Shaping a nanobody to a helix-turn-helix transcriptional regulator

A surface that mixes hydrocarbon side chains with carboxylates poses a chemical problem: a binder must cover the nonpolar groups without depriving the charged ones of water or polar partners. Such a site occurs on this target, a helix-turn-helix transcriptional regulator (or possibly one domain of it) from an unclassified Chamaesiphon. All structures and binding outcomes here are computed predictions, with no measured affinities behind them.

Target sequence: MNELIRRRGFRLSAVASAIDVDRQTISRWTDNAPIGKLIKLSRFTGIPILEVISCFDTEDESASTTAEIQSRGNS

Starting nanobody: EVQLQASGGGLVQAGGSLRLSCAASGRFFVILSSAWFRQAPGKEREFVTAIRWFDGSTSYTDSVKGRFTISRDNAKNTVYLEMNSLKPEDTAVYYCATKALELDLSTGVLTKSDYWGQGTQVTVSS

Structure prediction before any mutation:
Amino acid sequence: MNELIRRRGFRLSAVASAIDVDRQTISRWTDNAPIGKLIKLSRFTGIPILEVISCFDTEDESASTTAEIQSRGNS
Amino acid sequence: EVQLQASGGGLVQAGGSLRLSCAASGRFFVILSSAWFRQAPGKEREFVTAIRWFDGSTSYTDSVKGRFTISRDNAKNTVYLEMNSLKPEDTAVYYCATKALELDLSTGVLTKSDYWGQGTQVTVSS
């Protein structure tokens, strides 16, 4: 999530303020998040909601469905 | 709750082709990624291939590269496995797995979970 926000030219602090969360709250969205905050983030940044949601697939993931790329290199 | 239904298995001669499907059903969910695993009798379940739904990026285990193709249809919440040049060693029960976000309407929270379909038998005769 944080990398996506920065890559699209936004400061994490500005996004956090716009959606009424602490900056660290966004960093903790790995396994769950409130949909209302994700929609506000999408609307504020102009990032499509499906792209925002895709961040849940890439963060520190070792689950069986996508883990083969990471686990094959490390485990 | 999200449910996966795998289909398209069967008996085929070596060198033949099959197309497996895995349809996800449920309410208020979004698929993040999907994968195919297989398990031959007396062996451990092994990874075959995966696809990320957002960008369509794929990965394959070495033994199936160039013969198998994973794809998805976003509108149908369905992942496919096209298997060509099938060999007897491809004989297994094939399982689809999906990582998805499911919305809990009572809390308004999206939660990431892994879901598994029931297997479909693929048998390749020599």

Numbering runs sequentially along each chain, without an antibody scheme. At the outset, the binder's CDR1 lies against target Ile53, Phe56 and Asp57, and CDR2 meets Leu50, Glu51, Ser54 and Asp57. CDR3 reaches Ile53, Phe56 and Glu61 and forms backbone hydrogen bonds along target residues 31 to 35. Every replacement is in the binder, and each variant is compared with the reference, the best design so far.

Under G108R, the interface is predicted to become neither stronger nor weaker. Glycine and arginine at this CDR3 position make the same backbone hydrogen bond to target Ile35, and the new side chain finds no partner. The starting design remains the reference.

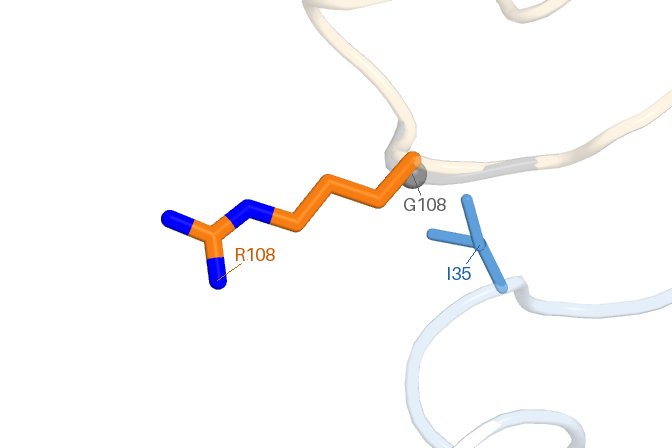
G108R beside target Ile35, with the old side chain gray, the new one orange and target residues blue. Each close-up shows one of several predicted models, with close polar atoms joined by dashes; only those that persist from model to model count as bonds in the text.

L101M is a predicted improvement. In CDR3, methionine packs against target Ile53 and Phe56 as leucine did, while binder Val30 gains contact with target Leu50, and binder Leu110 with Ile53. The flexible, unbranched chain may let its nonpolar neighbours settle closer. This variant becomes the reference.

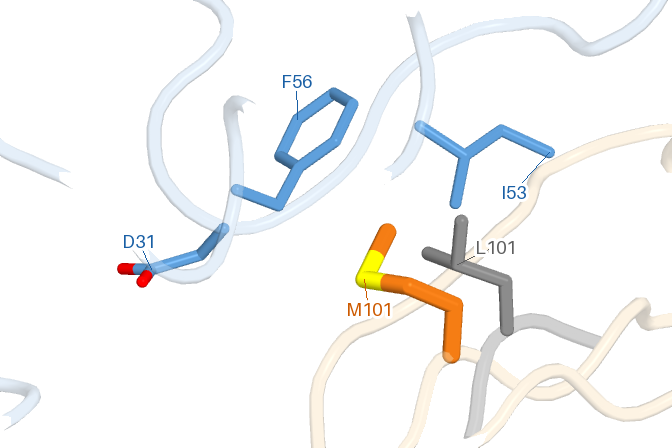
L101M with target Asp31, Ile53 and Phe56.

When V30A, F54I and M101L are applied, modelled binding weakens. Alanine in CDR1 loses valine's contacts with target Leu50 and Ile53, and isoleucine in CDR2 trades target Glu51 for Leu50. Leu101 keeps methionine's partners, but binder Leu32 and Leu110 both lose Ile53. Poorer coverage of that residue is a plausible cause, though no single replacement can be blamed.

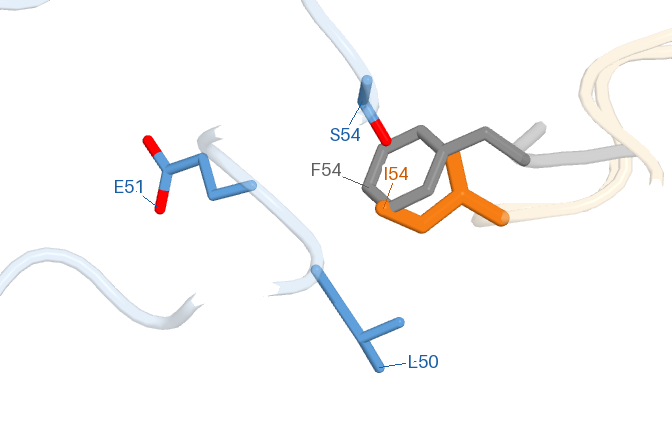
F54I with target Leu50, Glu51 and Ser54.

With S33H and V109I, the predicted interface grows stronger, and the pose shifts. Serine in CDR1 only grazed target Asp57 in the reference, whereas histidine packs against it and forms a hydrogen bond. In CDR3, isoleucine extends valine's contact with target Asn32 to Ala33 and Pro34. Either longer reach could help, and both enter the reference.

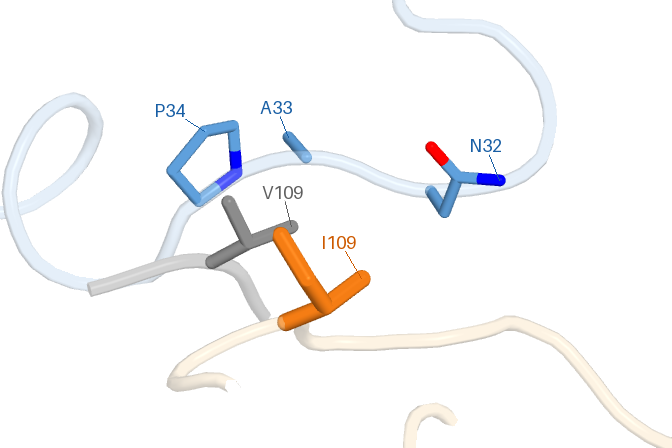
V109I with target Asn32, Ala33 and Pro34.

L32H, R52L and L110K together bring a large predicted impairment, leaving no reliable model of the complex. Binder Leu32 had covered target Ile53, Phe56 and Asp57, Arg52 had formed a salt bridge with Asp57, and Leu110 had touched Ile53. The variant puts polar groups at nonpolar contacts and removes a charge partner, any of which could be costly.

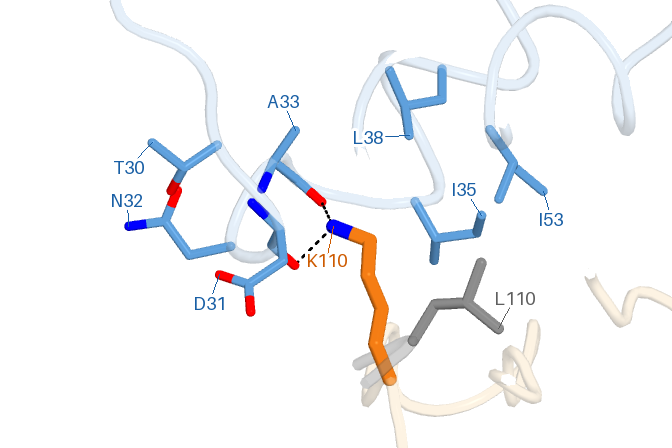
L110K with target residues including Ala33, Ile35, Leu38 and Ile53.

When F54Y, G108L and K112R are applied, binding is expected to strengthen. Tyrosine retains the ring's packing on target Leu50, Glu51 and Ser54 and adds a hydrogen bond to Glu51. Leu108 keeps the backbone bond to target Ile35. In CDR3, arginine preserves lysine's hydrogen bonds to the target backbone at Thr30, Asp31 and Phe56, and gains packing on Thr58, but gives up the Asp31 salt bridge. The pose shifts, and binder Ile109 loses Ala33 and Pro34. The credit cannot be divided, and the whole set joins the reference.

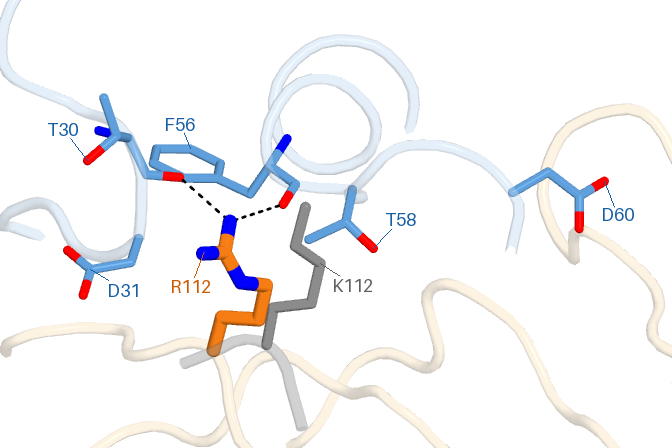
K112R with target Thr30, Asp31, Phe56, Thr58 and Asp60.

Under H33R, M101L and R112K, the computed interface becomes weaker. Arg33 forms salt bridges with target Asp57 and Glu59, and Lys112 with Asp31 and Glu61. Leu101 still meets target Ile53 and Phe56, but in the shifted pose binder Val30 loses Leu50 and Ile53, and Leu110 loses Ile53. The added ion pairs apparently fail to repay the lost nonpolar packing.

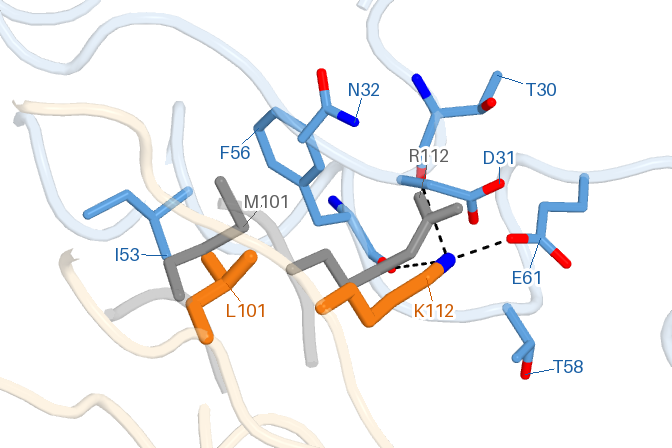
R112K and M101L with target residues including Asp31, Ile53, Phe56 and Glu61.

For Y54L, L110K and R112H, the prediction is a severe impairment, with no dependable pose. The variant removes the ring and hydroxyl that met target Glu51, shortens the side chain that reached the Thr30 and Phe56 backbone, and again puts a charge where leucine touched Ile53. Their separate costs are unknown.

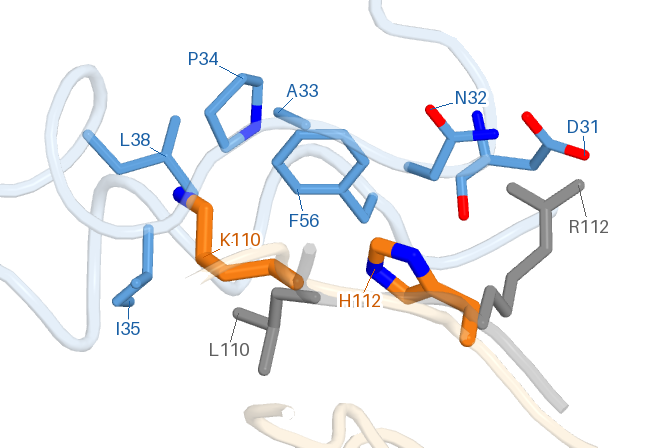
L110K and R112H, overlaid on the reference pose, with target Asp31 through Ile35, Leu38 and Phe56.

When Y54F and R112L are applied, the model indicates weaker binding. Phenylalanine loses the hydrogen bond to target Glu51 and the contact with Leu50. Leu112 keeps its backbone bond to target Asp31, but its side chain cannot donate hydrogen bonds to Thr30 and Phe56, and it misses Thr58. Either replacement could account for the decline.

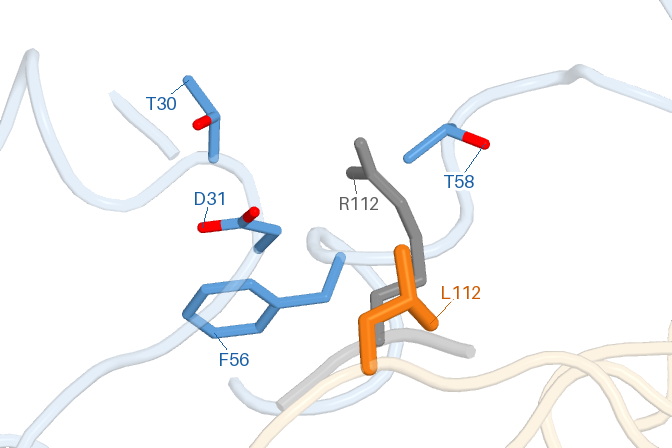
R112L with target Thr30, Asp31, Phe56 and Thr58.

Under Y54I, predicted binding stays about the same. The pose shifts, and isoleucine touches only target Ser54, abandoning Leu50 and Glu51. Tyrosine's hydrogen bond thus seems dispensable, which points toward R112L as the costlier replacement in the preceding variant. The reference keeps Tyr54.

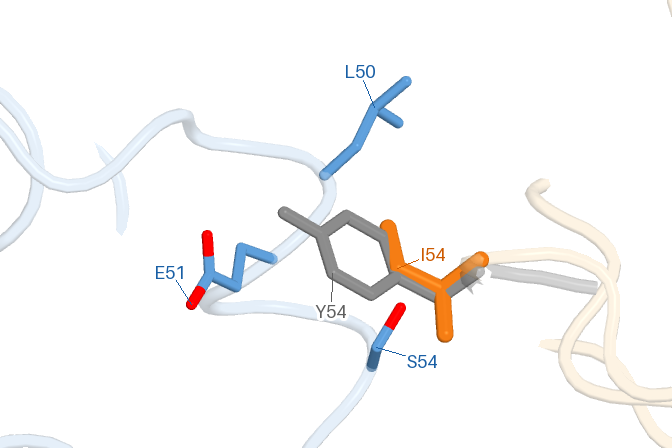
Y54I with target Leu50, Glu51 and Ser54.

L110N is a large predicted impairment, and no credible pose emerges. Leucine had packed against target Ile53 while its backbone bonded to Ala33. Asparagine could make the same backbone bond, so the likely fault is its amide, which would shed water to enter a nonpolar setting.

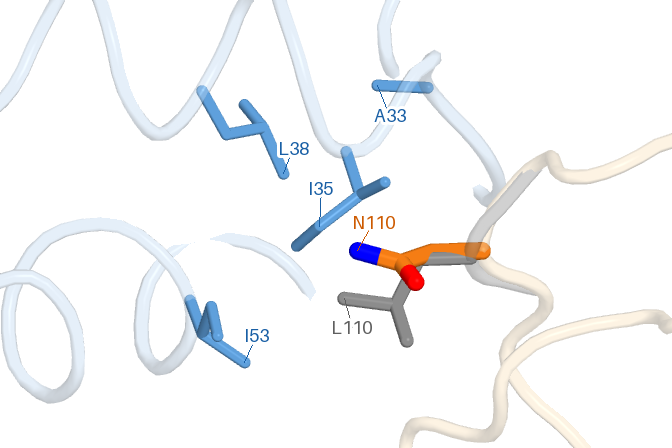
L110N, overlaid on the reference pose, with target Ala33, Ile35, Leu38 and Ile53.

When L32I and I109V are applied, binding is expected to weaken. Ile32 adds target Ser54 to leucine's partners, and Val109 touches Ala33 as well as Asn32. However, the pose shifts, binder Val30 leaves target Leu50 and Ile53, and Tyr54 loses its bond to Glu51. Local gains seem to come at the neighbours' expense.

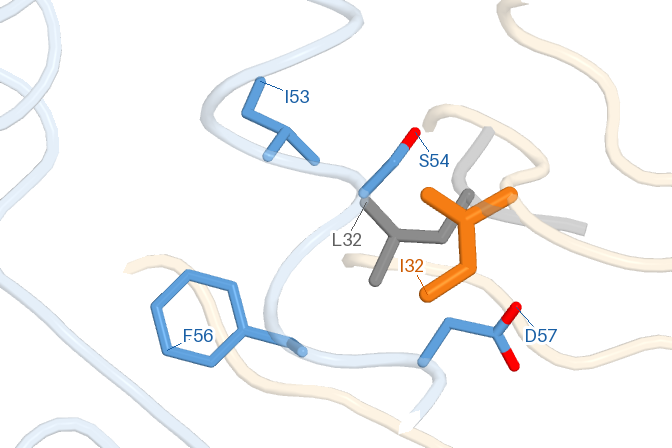
L32I, from the variant that includes I109V, with target Ile53, Ser54, Phe56 and Asp57.

Under L32I alone, the predicted interface also becomes weaker, so I109V is not needed for a decline. Isoleucine again keeps target Ile53, Phe56 and Asp57 and adds Ser54, and again the pose shifts and binder Val30 loses its contacts. Branching nearer the backbone may seat CDR1 less well, even though the two side chains have the same composition.

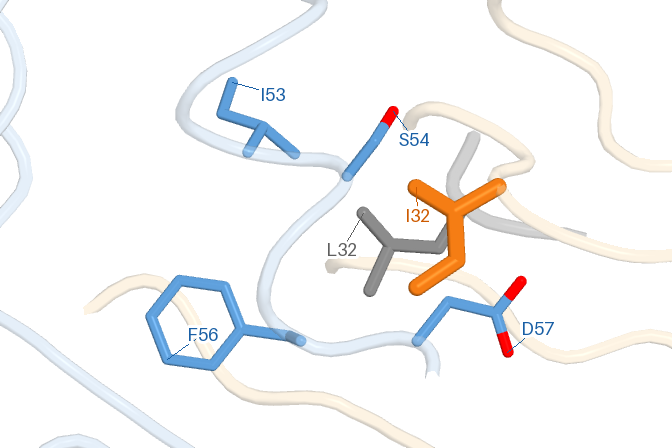
L32I alone with target Ile53, Ser54, Phe56 and Asp57.

For L32P, the computed result is a major impairment. Proline touches only target Ser54, giving up Ile53, Phe56 and Asp57. In the altered pose, binder Val30 loses its packing and His33 its hydrogen bond to Asp57, despite gains elsewhere such as a salt bridge from binder Arg52 to target Glu61. Proline's short reach and constrained backbone probably disturb the loop.

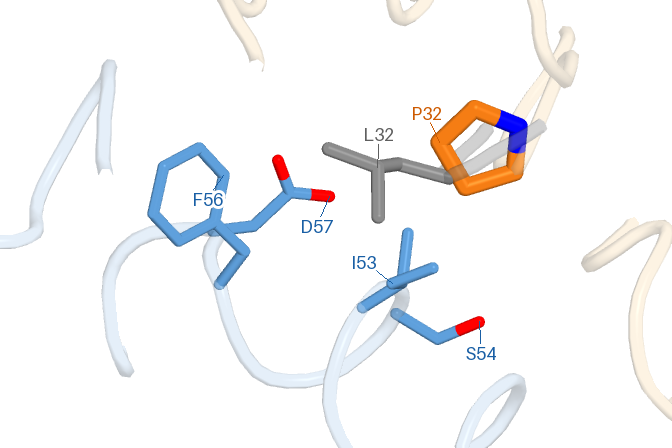
L32P with target Ile53, Ser54, Phe56 and Asp57.

When L110D is applied, predicted binding weakens sharply, and the complex cannot be placed with confidence. A carboxylate now replaces the hydrocarbon that met target Ile53. Since neutral asparagine fared similarly, the lost nonpolar packing is a likelier explanation than charge alone.

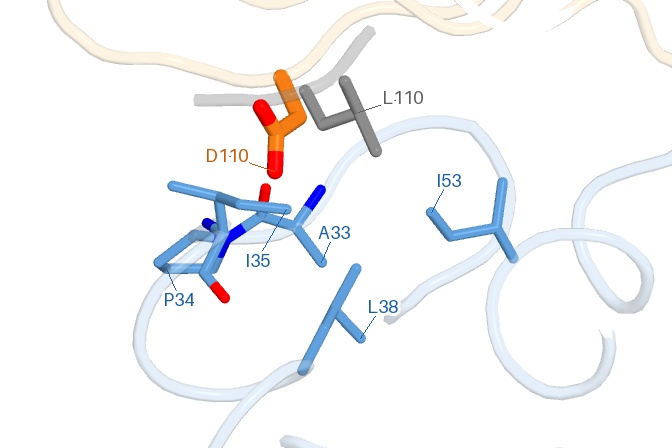
L110D, overlaid on the reference pose, with target Ala33, Pro34, Ile35, Leu38 and Ile53.

Under L32K, A50N and R112Q, the modelled interface becomes far weaker, and the pose changes. Lys32 forms a salt bridge with target Asp57 but leaves Ile53 and Phe56. Gln112 bonds to Asp57 while losing the Thr30 and Phe56 backbone. Position 50 in CDR2 makes no lasting contact with either side chain. New polar links again appear to be poor substitutes for the contacts they displace.

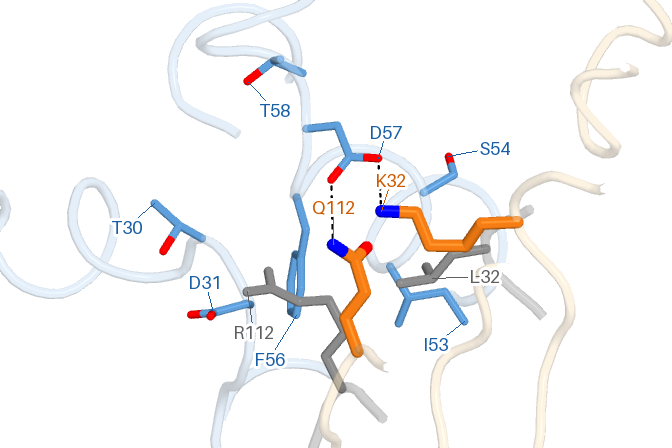
R112Q and L32K with target residues including Thr30, Asp31, Ile53, Phe56 and Asp57.

L32K with L110V is a large predicted impairment, without a trustworthy pose. Both replacements remove leucines that touched target Ile53. Valine is nonpolar but shorter, and may not reach. Because L32K has already accompanied a steep decline, valine's own effect remains uncertain.

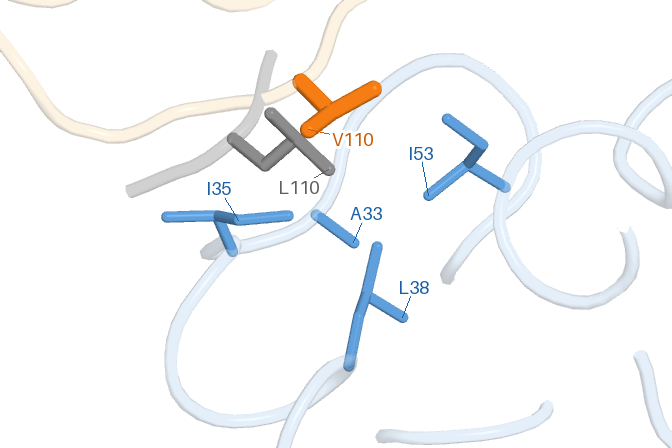
L110V with target Ala33, Ile35, Leu38 and Ile53.

When T111S is applied, predicted binding persists essentially unchanged. Threonine in CDR3 packed against target Asn32, whereas serine only brushes Asp31 and Asn32. The pose shifts, and binder Arg112 gains a hydrogen bond to target Thr58. The methyl group seems to matter little, and the reference retains Thr111.

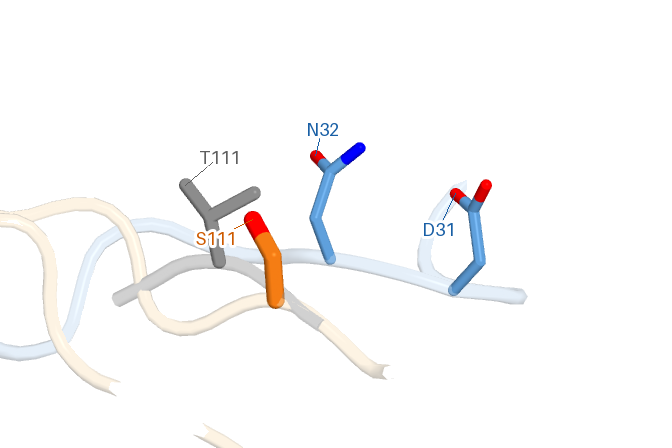
T111S with target Asp31 and Asn32.

Under L32H and H33Y, the interface is predicted to become much weaker. His32 keeps target Phe56 and Asp57 but exchanges packing on Ile53 for a hydrogen bond to its backbone. Tyr33 bonds to the Asp57 backbone and touches Thr65 in place of Glu61. The pose shifts, drawing binder Tyr54 off target Leu50 and Glu51. The loss of Ile53 packing fits earlier results, though tyrosine's bulk may contribute.

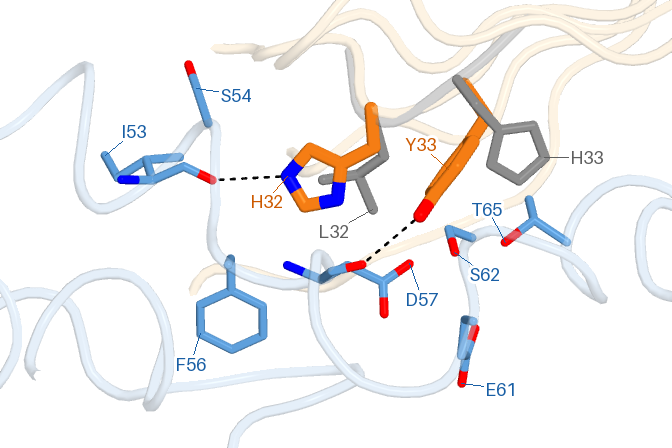
H33Y and L32H, with the reference overlaid on the new pose, near target residues including Ile53, Phe56, Asp57, Glu61 and Thr65.

The best design overall carries S33H, F54Y, L101M, G108L, V109I and K112R. It is predicted to bind far better than the starting nanobody, and its interface is modelled with confidence.

Final nanobody: EVQLQASGGGLVQAGGSLRLSCAASGRFFVILHSAWFRQAPGKEREFVTAIRWYDGSTSYTDSVKGRFTISRDNAKNTVYLEMNSLKPEDTAVYYCATKAMELDLSTLILTRSDYWGQGTQVTVSS

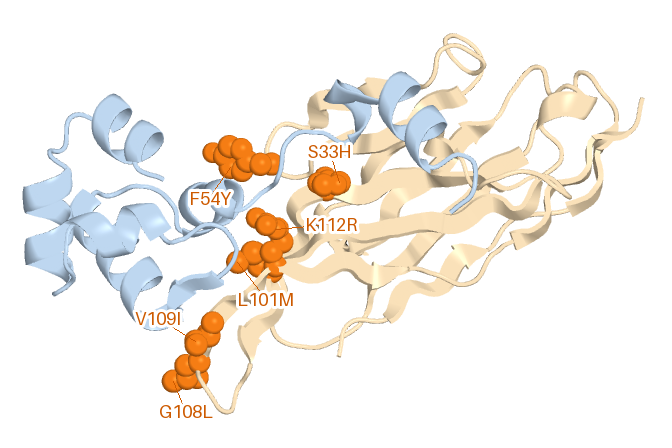
The final complex, with the target pale blue, the binder pale orange and side chains that differ from the start as orange spheres.

The predictions favor a binder that surrounds target Ile53 and Phe56 with well-fitted nonpolar side chains. Binder positions 32 and 110 are best served by leucine and position 101 by methionine, with Val30 extending the cover to target Leu50. Around this core, they favor a long hydrogen-bond donor at 112, such as arginine, to reach the target backbone at Thr30 and Phe56. His33 and Arg52 supply polar partners for target Asp57, although neither was tested alone. CDR3 should keep its backbone pairing with target Asp31, Ala33 and Ile35, while binder positions 54, 108 and 111 appear more tolerant. The replacements to avoid are polar or charged residues at 32 and 110, proline or isoleucine at 32, and any that buy a salt bridge at the cost of packing around target Ile53.